# Mutational analysis of a nanobody against a nitroreductase domain-containing protein

The target is a nitroreductase domain-containing protein: METQKMILSRKAIREYNGQITDFQLHQILEAANASPVAMGQYDNYRLTVIQDPATLAKMSGIYEAPTVIVVSANDAGAPAEVSAGAIVHNMELAAEDQGLGANYNMGGLSSIPAGVIPAGFTPVFGLTVGQTTETFTPREVSLDRIKTNFVK

The starting nanobody, numbered sequentially along its chain, is: EVQLVESGGGVVQPGGSLRLSCAASGFTFSKYWMYWYRQAAGIERELIASISPSGKTKYVDSVKGRFTISRDNSENTMYLQMNSLRAEDTGLYYCARDVYDDDDIDMEEKYWGQGTLVTVSS

All structures and outcomes below are computational predictions, and none comes from a laboratory measurement.

## W33S, K56P and D103E

Combining W33S, K56P and D103E is predicted to be strongly deleterious relative to the starting nanobody, which remains the template. In the template, binder Trp33 rests against target Tyr63 and Glu64, Lys56 hydrogen-bonds to the target backbone, and Asp103 pairs with target Arg139 and Arg145. The mutant cannot be placed reliably, and no single mutation can be blamed.

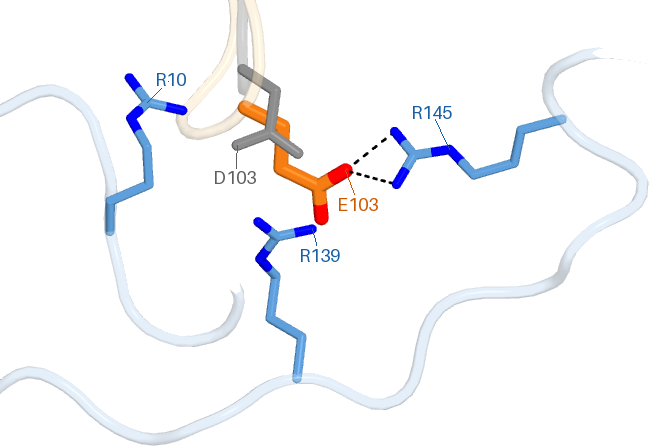
D103E near target Arg10, Arg139 and Arg145, with the old side chain gray, the new one orange and target residues blue. The close-ups each come from a single predicted structure, whose polar contacts are dashed; the description keeps to bonds found in a majority of the models.

## Y35V, S54D and K56H

The Y35V, S54D and K56H mutant ranks lower, and its binding mode is uncertain. Template Tyr35 only grazes the target, whereas Ser54 and Lys56 hydrogen-bond to target Glu15 and the Tyr16 backbone, respectively. An aspartate beside Glu15 may be repelled.

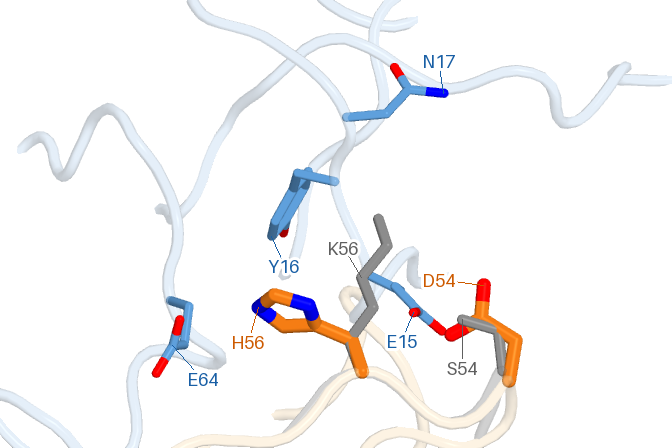
K56H and S54D, overlaid on the template pose, near target Glu15, Tyr16 and Glu64.

## S52Y

S52Y is expected to hurt. The small Ser52 of CDR2 hydrogen-bonds to target Glu15, where a phenol ring may not fit, although there is no dependable mutant structure to confirm this.

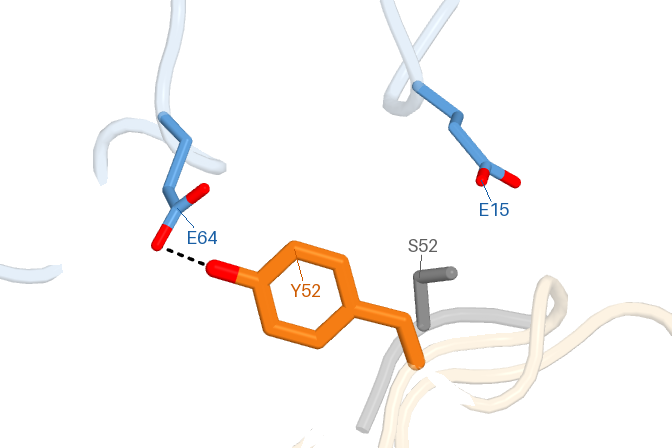
S52Y beside target Glu15 and Glu64.

## K56R, Y100D and I105V

The calculation favors K56R, Y100D and I105V, and this mutant becomes the template. Binder Arg56 replaces a hydrogen bond to the target backbone with salt bridges to target Glu15 and Glu64. Asp100 trades aromatic packing for hydrogen bonds to target Tyr63 and Asn103, while Val105 retains the hydrophobic patch of target Tyr104, Met106 and Phe125. The new polar contacts plausibly outweigh those that binder Asp106 loses with target Arg14 and Tyr63.

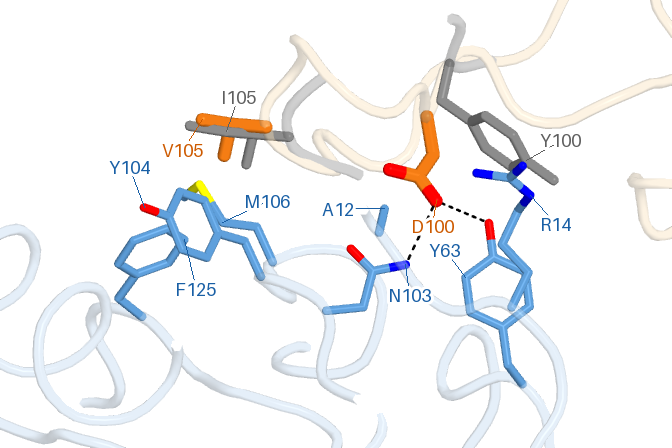
Y100D and I105V among target Arg14, Tyr63, Asn103, Tyr104, Met106 and Phe125.

## D106Y

D106Y is predicted to be beneficial and is carried forward. Binder Asp106 is only loosely engaged in the template, whereas tyrosine lies against target Gly61, Asn105 and Gly107 and forms main-chain hydrogen bonds with Tyr104, Met106 and Gly107. The ring probably fills space beside the glycines and steadies this part of CDR3.

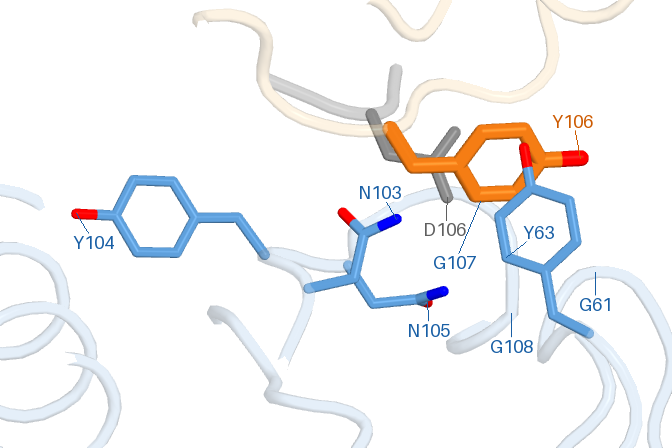
D106Y beside target Gly61, Tyr104, Asn105 and Gly107.

## D102H

D102H ranks far lower. Template Asp102 forms a salt bridge with target Arg14 and contacts Arg10, Lys11 and Ala12. The mutant has no reliable pose, but a largely neutral histidine presumably complements this basic loop poorly.

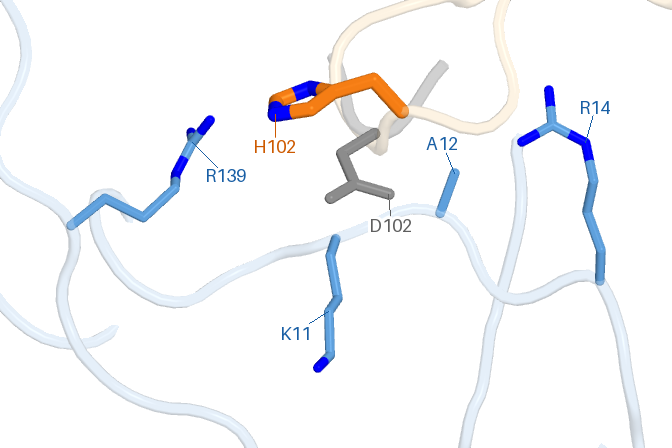
D102H near target Lys11, Ala12 and Arg14.

## D100V

D100V is disfavored. Valine cannot reproduce the hydrogen bonds from binder Asp100 to target Tyr63 and Asn103, and it only brushes Arg14. The site appears to reward a side chain that can pair with these polar groups.

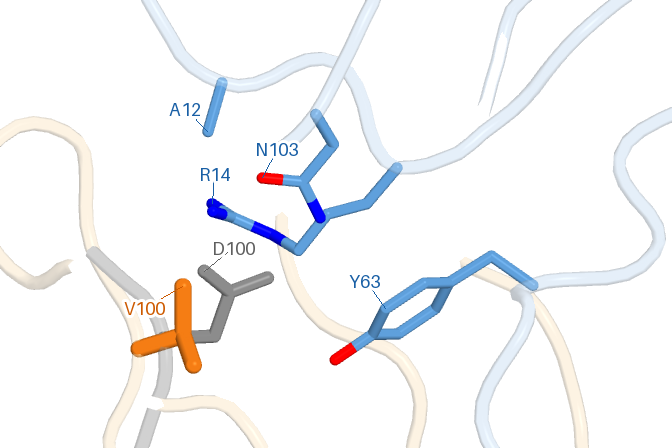
D100V near target Arg14, Tyr63 and Asn103.

## Y35F, S54N and E108S

Together, Y35F, S54N and E108S are expected to hurt badly. Neither Phe35 nor Asn54 keeps steady contact, and binder positions 52 and 54 both lose their hydrogen bonds to target Glu15. Ser108 touches target Met106 in place of Gly107 and Ser110. A loosened CDR2 is a plausible cause, though it is not isolated.

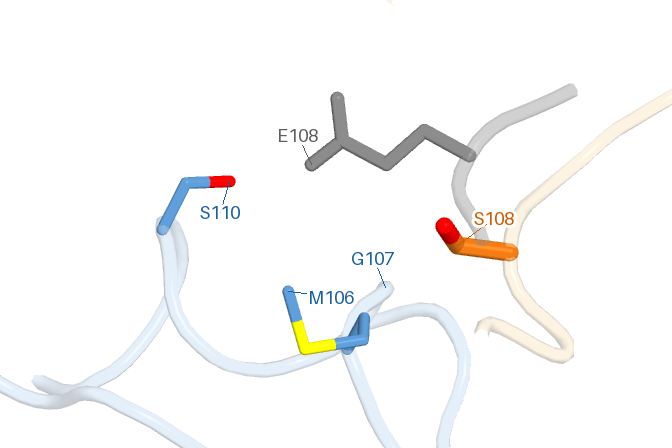
E108S near target Met106, Gly107 and Ser110.

## Y32H

Y32H ranks lower than the template. Tyr32 of CDR1 leans on target Arg14, which the smaller histidine scarcely reaches. The hydrogen bond from binder Asp98 to target Tyr63 also disappears, suggesting that the disturbance spreads to CDR3.

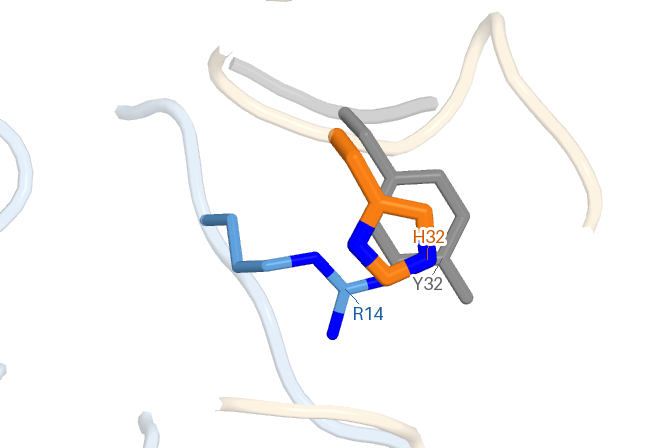
Y32H beside target Arg14.

## D100E and E108G

The pair D100E and E108G ranks higher and becomes the template. The longer binder Glu100 keeps the hydrogen bonds to target Tyr63 and Asn103 and adds a salt bridge to Arg14. Gly108 gives up a hydrogen bond to target Ser110 and most contact with Gly107. The added charge pair may outweigh this loss, but neither mutation is assessed alone.

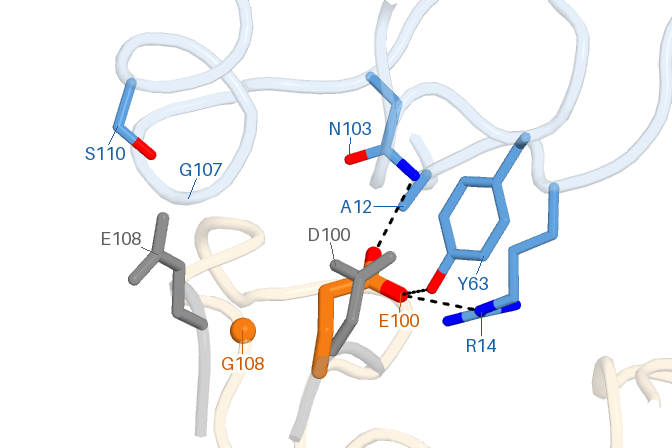
D100E and E108G with target Arg14, Tyr63, Asn103, Gly107 and Ser110.

## W33S, S54R and V105W

The calculation strongly disfavors W33S with S54R and V105W. Binder Ser33 loses tryptophan's hydrogen bond to the target Arg14 backbone and nearly all its packing. Trp105 keeps target Tyr104 and Phe125 but loses Met106. Arg54 gains a salt bridge to target Glu15 and a hydrogen bond to Thr133, evidently without rescuing the combination.

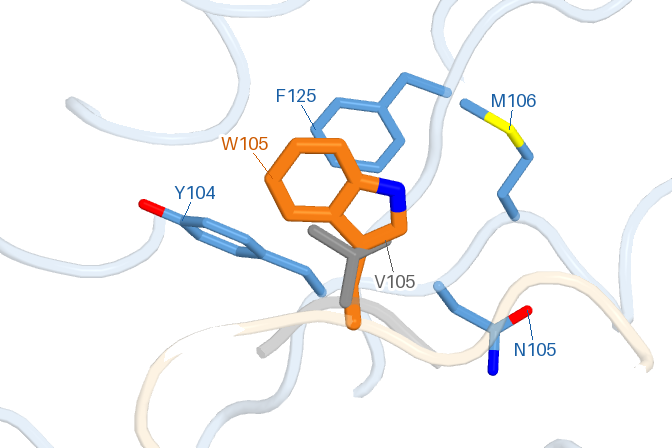
V105W near target Tyr104, Met106 and Phe125.

## Y32A, S52G and D98S

With Y32A, S52G and D98S, the nanobody ranks far lower and has no credible placement. Each mutation shortens a side chain that contacts the target: Tyr32 meets target Arg14, Ser52 bonds to target Glu15, and Asp98 bonds to target Tyr63. The losses may be cumulative.

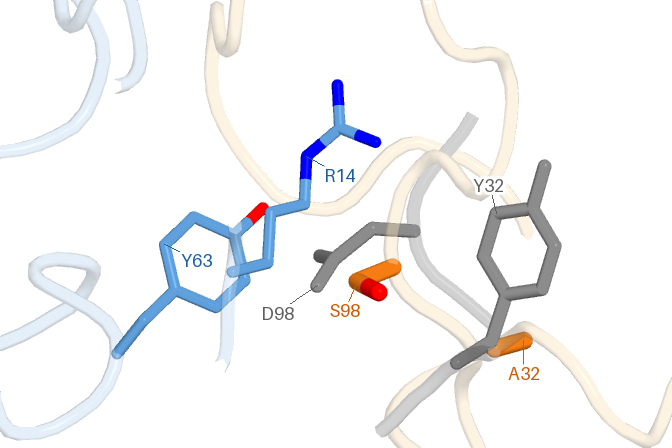
D98S and Y32A near target Arg14 and Tyr63.

## Y106D

The reversion Y106D is predicted to be deleterious. Binder Asp106 preserves the main-chain pairing and even hydrogen-bonds to target Tyr63, Asn103 and Asn105, but the ring's packing against Gly61, Asn105 and Gly107 is gone. The extra bonds may not repay that loss and the cost of desolvating a carboxylate.

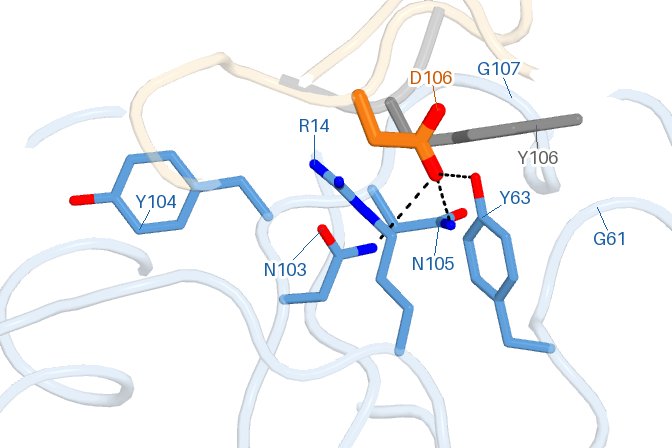
Y106D among target Gly61, Tyr63, Asn103 and Asn105.

## R56T and E100R

R56T with E100R is strongly disfavored. Binder Thr56 loses the salt bridges to target Glu15 and Glu64. Arg100 still bonds to target Asn103, but sets a positive charge beside target Arg14, formerly a salt-bridge partner. Poorer charge matching at both sites probably contributes.

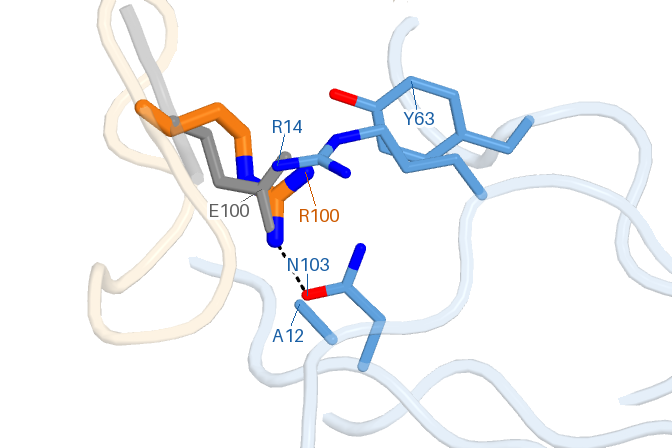
E100R near target Arg14, Tyr63 and Asn103.

## K31Q

K31Q is predicted to be neutral and is not retained. Glutamine removes the binder lysine's positive charge near target Arg14 but makes little contact itself, suggesting that this particular repulsion costs little.

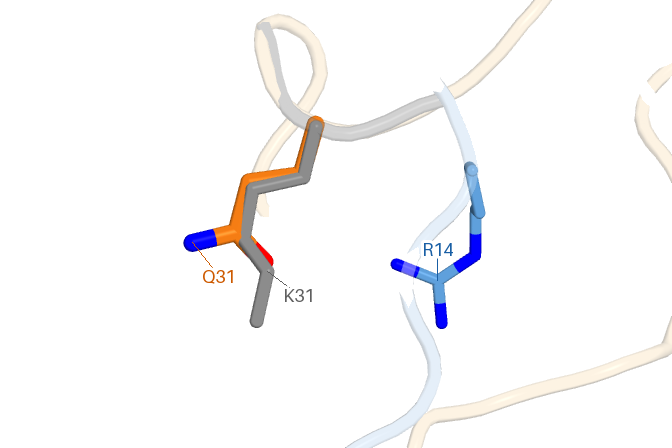
K31Q beside target Arg14.

## W33I

W33I ranks far lower. Isoleucine still meets target Tyr63, but loses the packing against Arg14 and Glu64 and the hydrogen bond to the Arg14 backbone. Hydrophobicity alone therefore seems insufficient, and the broad indole with its NH donor probably matters.

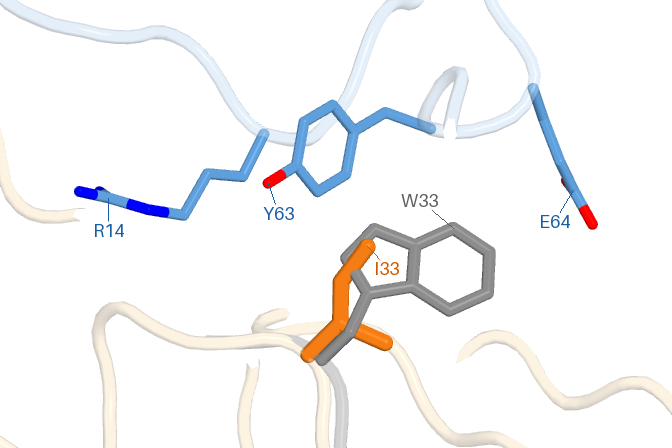
W33I among target Arg14, Tyr63 and Glu64.

## E100Y, D103F and Y106D

Introducing E100Y, D103F and Y106D is expected to hurt severely, and no trustworthy complex results. The mutations remove the binder carboxylates that pair with target Arg10, Arg14, Arg139 and Arg145, along with the Tyr106 ring. Y106D is unfavorable alone, and the lost charges probably add to the penalty.

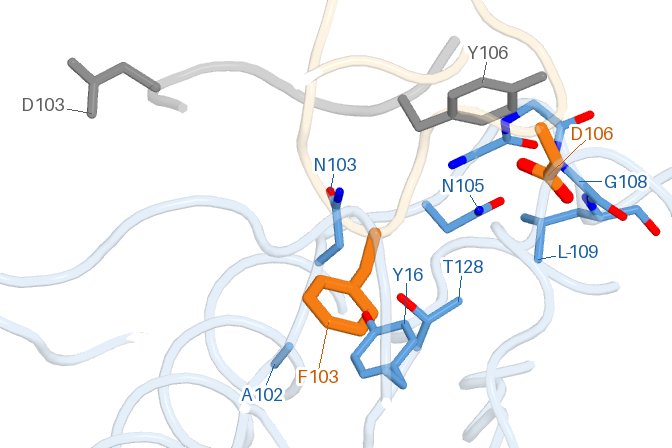
Y106D and D103F, overlaid on the template pose, with target Tyr16, Asn103, Asn105 and Met106.

## K31W, Y106T and M107Y

The K31W, Y106T and M107Y mutant ranks about level with the template, which is kept. Binder Trp31 hardly engages target Arg14, Tyr107 takes over methionine's contact with target Met106, and Thr106 loses most of tyrosine's interactions. A new salt bridge from binder Asp101 to target Arg14 may compensate, but the contacts do not fully explain the tie.

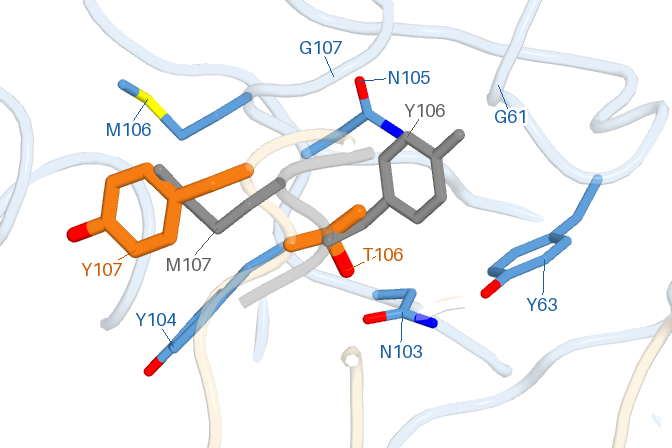
Y106T and M107Y near target Gly61, Tyr63, Met106 and Gly107.

## The final design and what the predictions favor

The best design carries K56R, Y100E, I105V, D106Y and E108G, ranks far above the starting nanobody, and has a confidently predicted interface: EVQLVESGGGVVQPGGSLRLSCAASGFTFSKYWMYWYRQAAGIERELIASISPSGRTKYVDSVKGRFTISRDNSENTMYLQMNSLRAEDTGLYYCARDVEDDDDVYMGEKYWGQGTLVTVSS

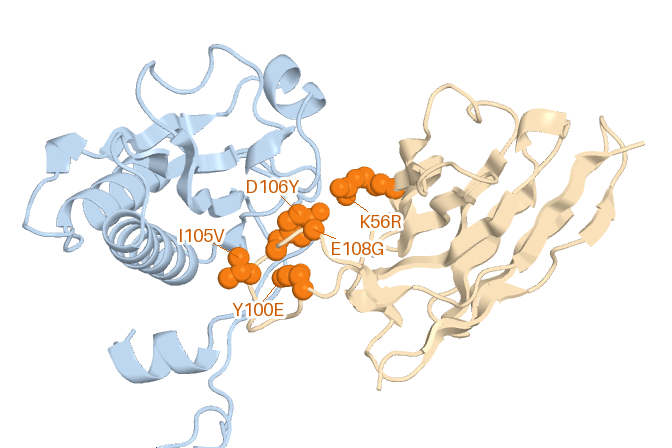
The final complex, with the target pale blue, the binder pale orange and side chains that differ from the start as orange spheres.

The predictions favor an acidic CDR3 facing the target's arginines. Binder Glu100 and Asp102 pair with target Arg14, binder Asp103 pairs with target Arg10, Arg139 and Arg145, and binder Asp98 and Glu100 hydrogen-bond to target Tyr63. CDR2 meets the opposite charge, with small hydroxyl side chains at 52 and 54 for target Glu15, and arginine at 56 bridging target Glu15 and Glu64.

Aromatic packing is favored at binder Tyr32 and especially Trp33, both against target Arg14. At binder position 106, tyrosine is preferred to aspartate, although threonine is tolerated in one combination. A compact aliphatic residue at 105 suits the hydrophobic patch, while position 31 is permissive and 108 accepts glycine.

The calculations argue against shrinking the CDR1 aromatics, adding bulk at 52, and placing valine or arginine at 100 or histidine at 102. Replacing Ser54 or Asp103 also appears risky, though that evidence comes only from combined mutations.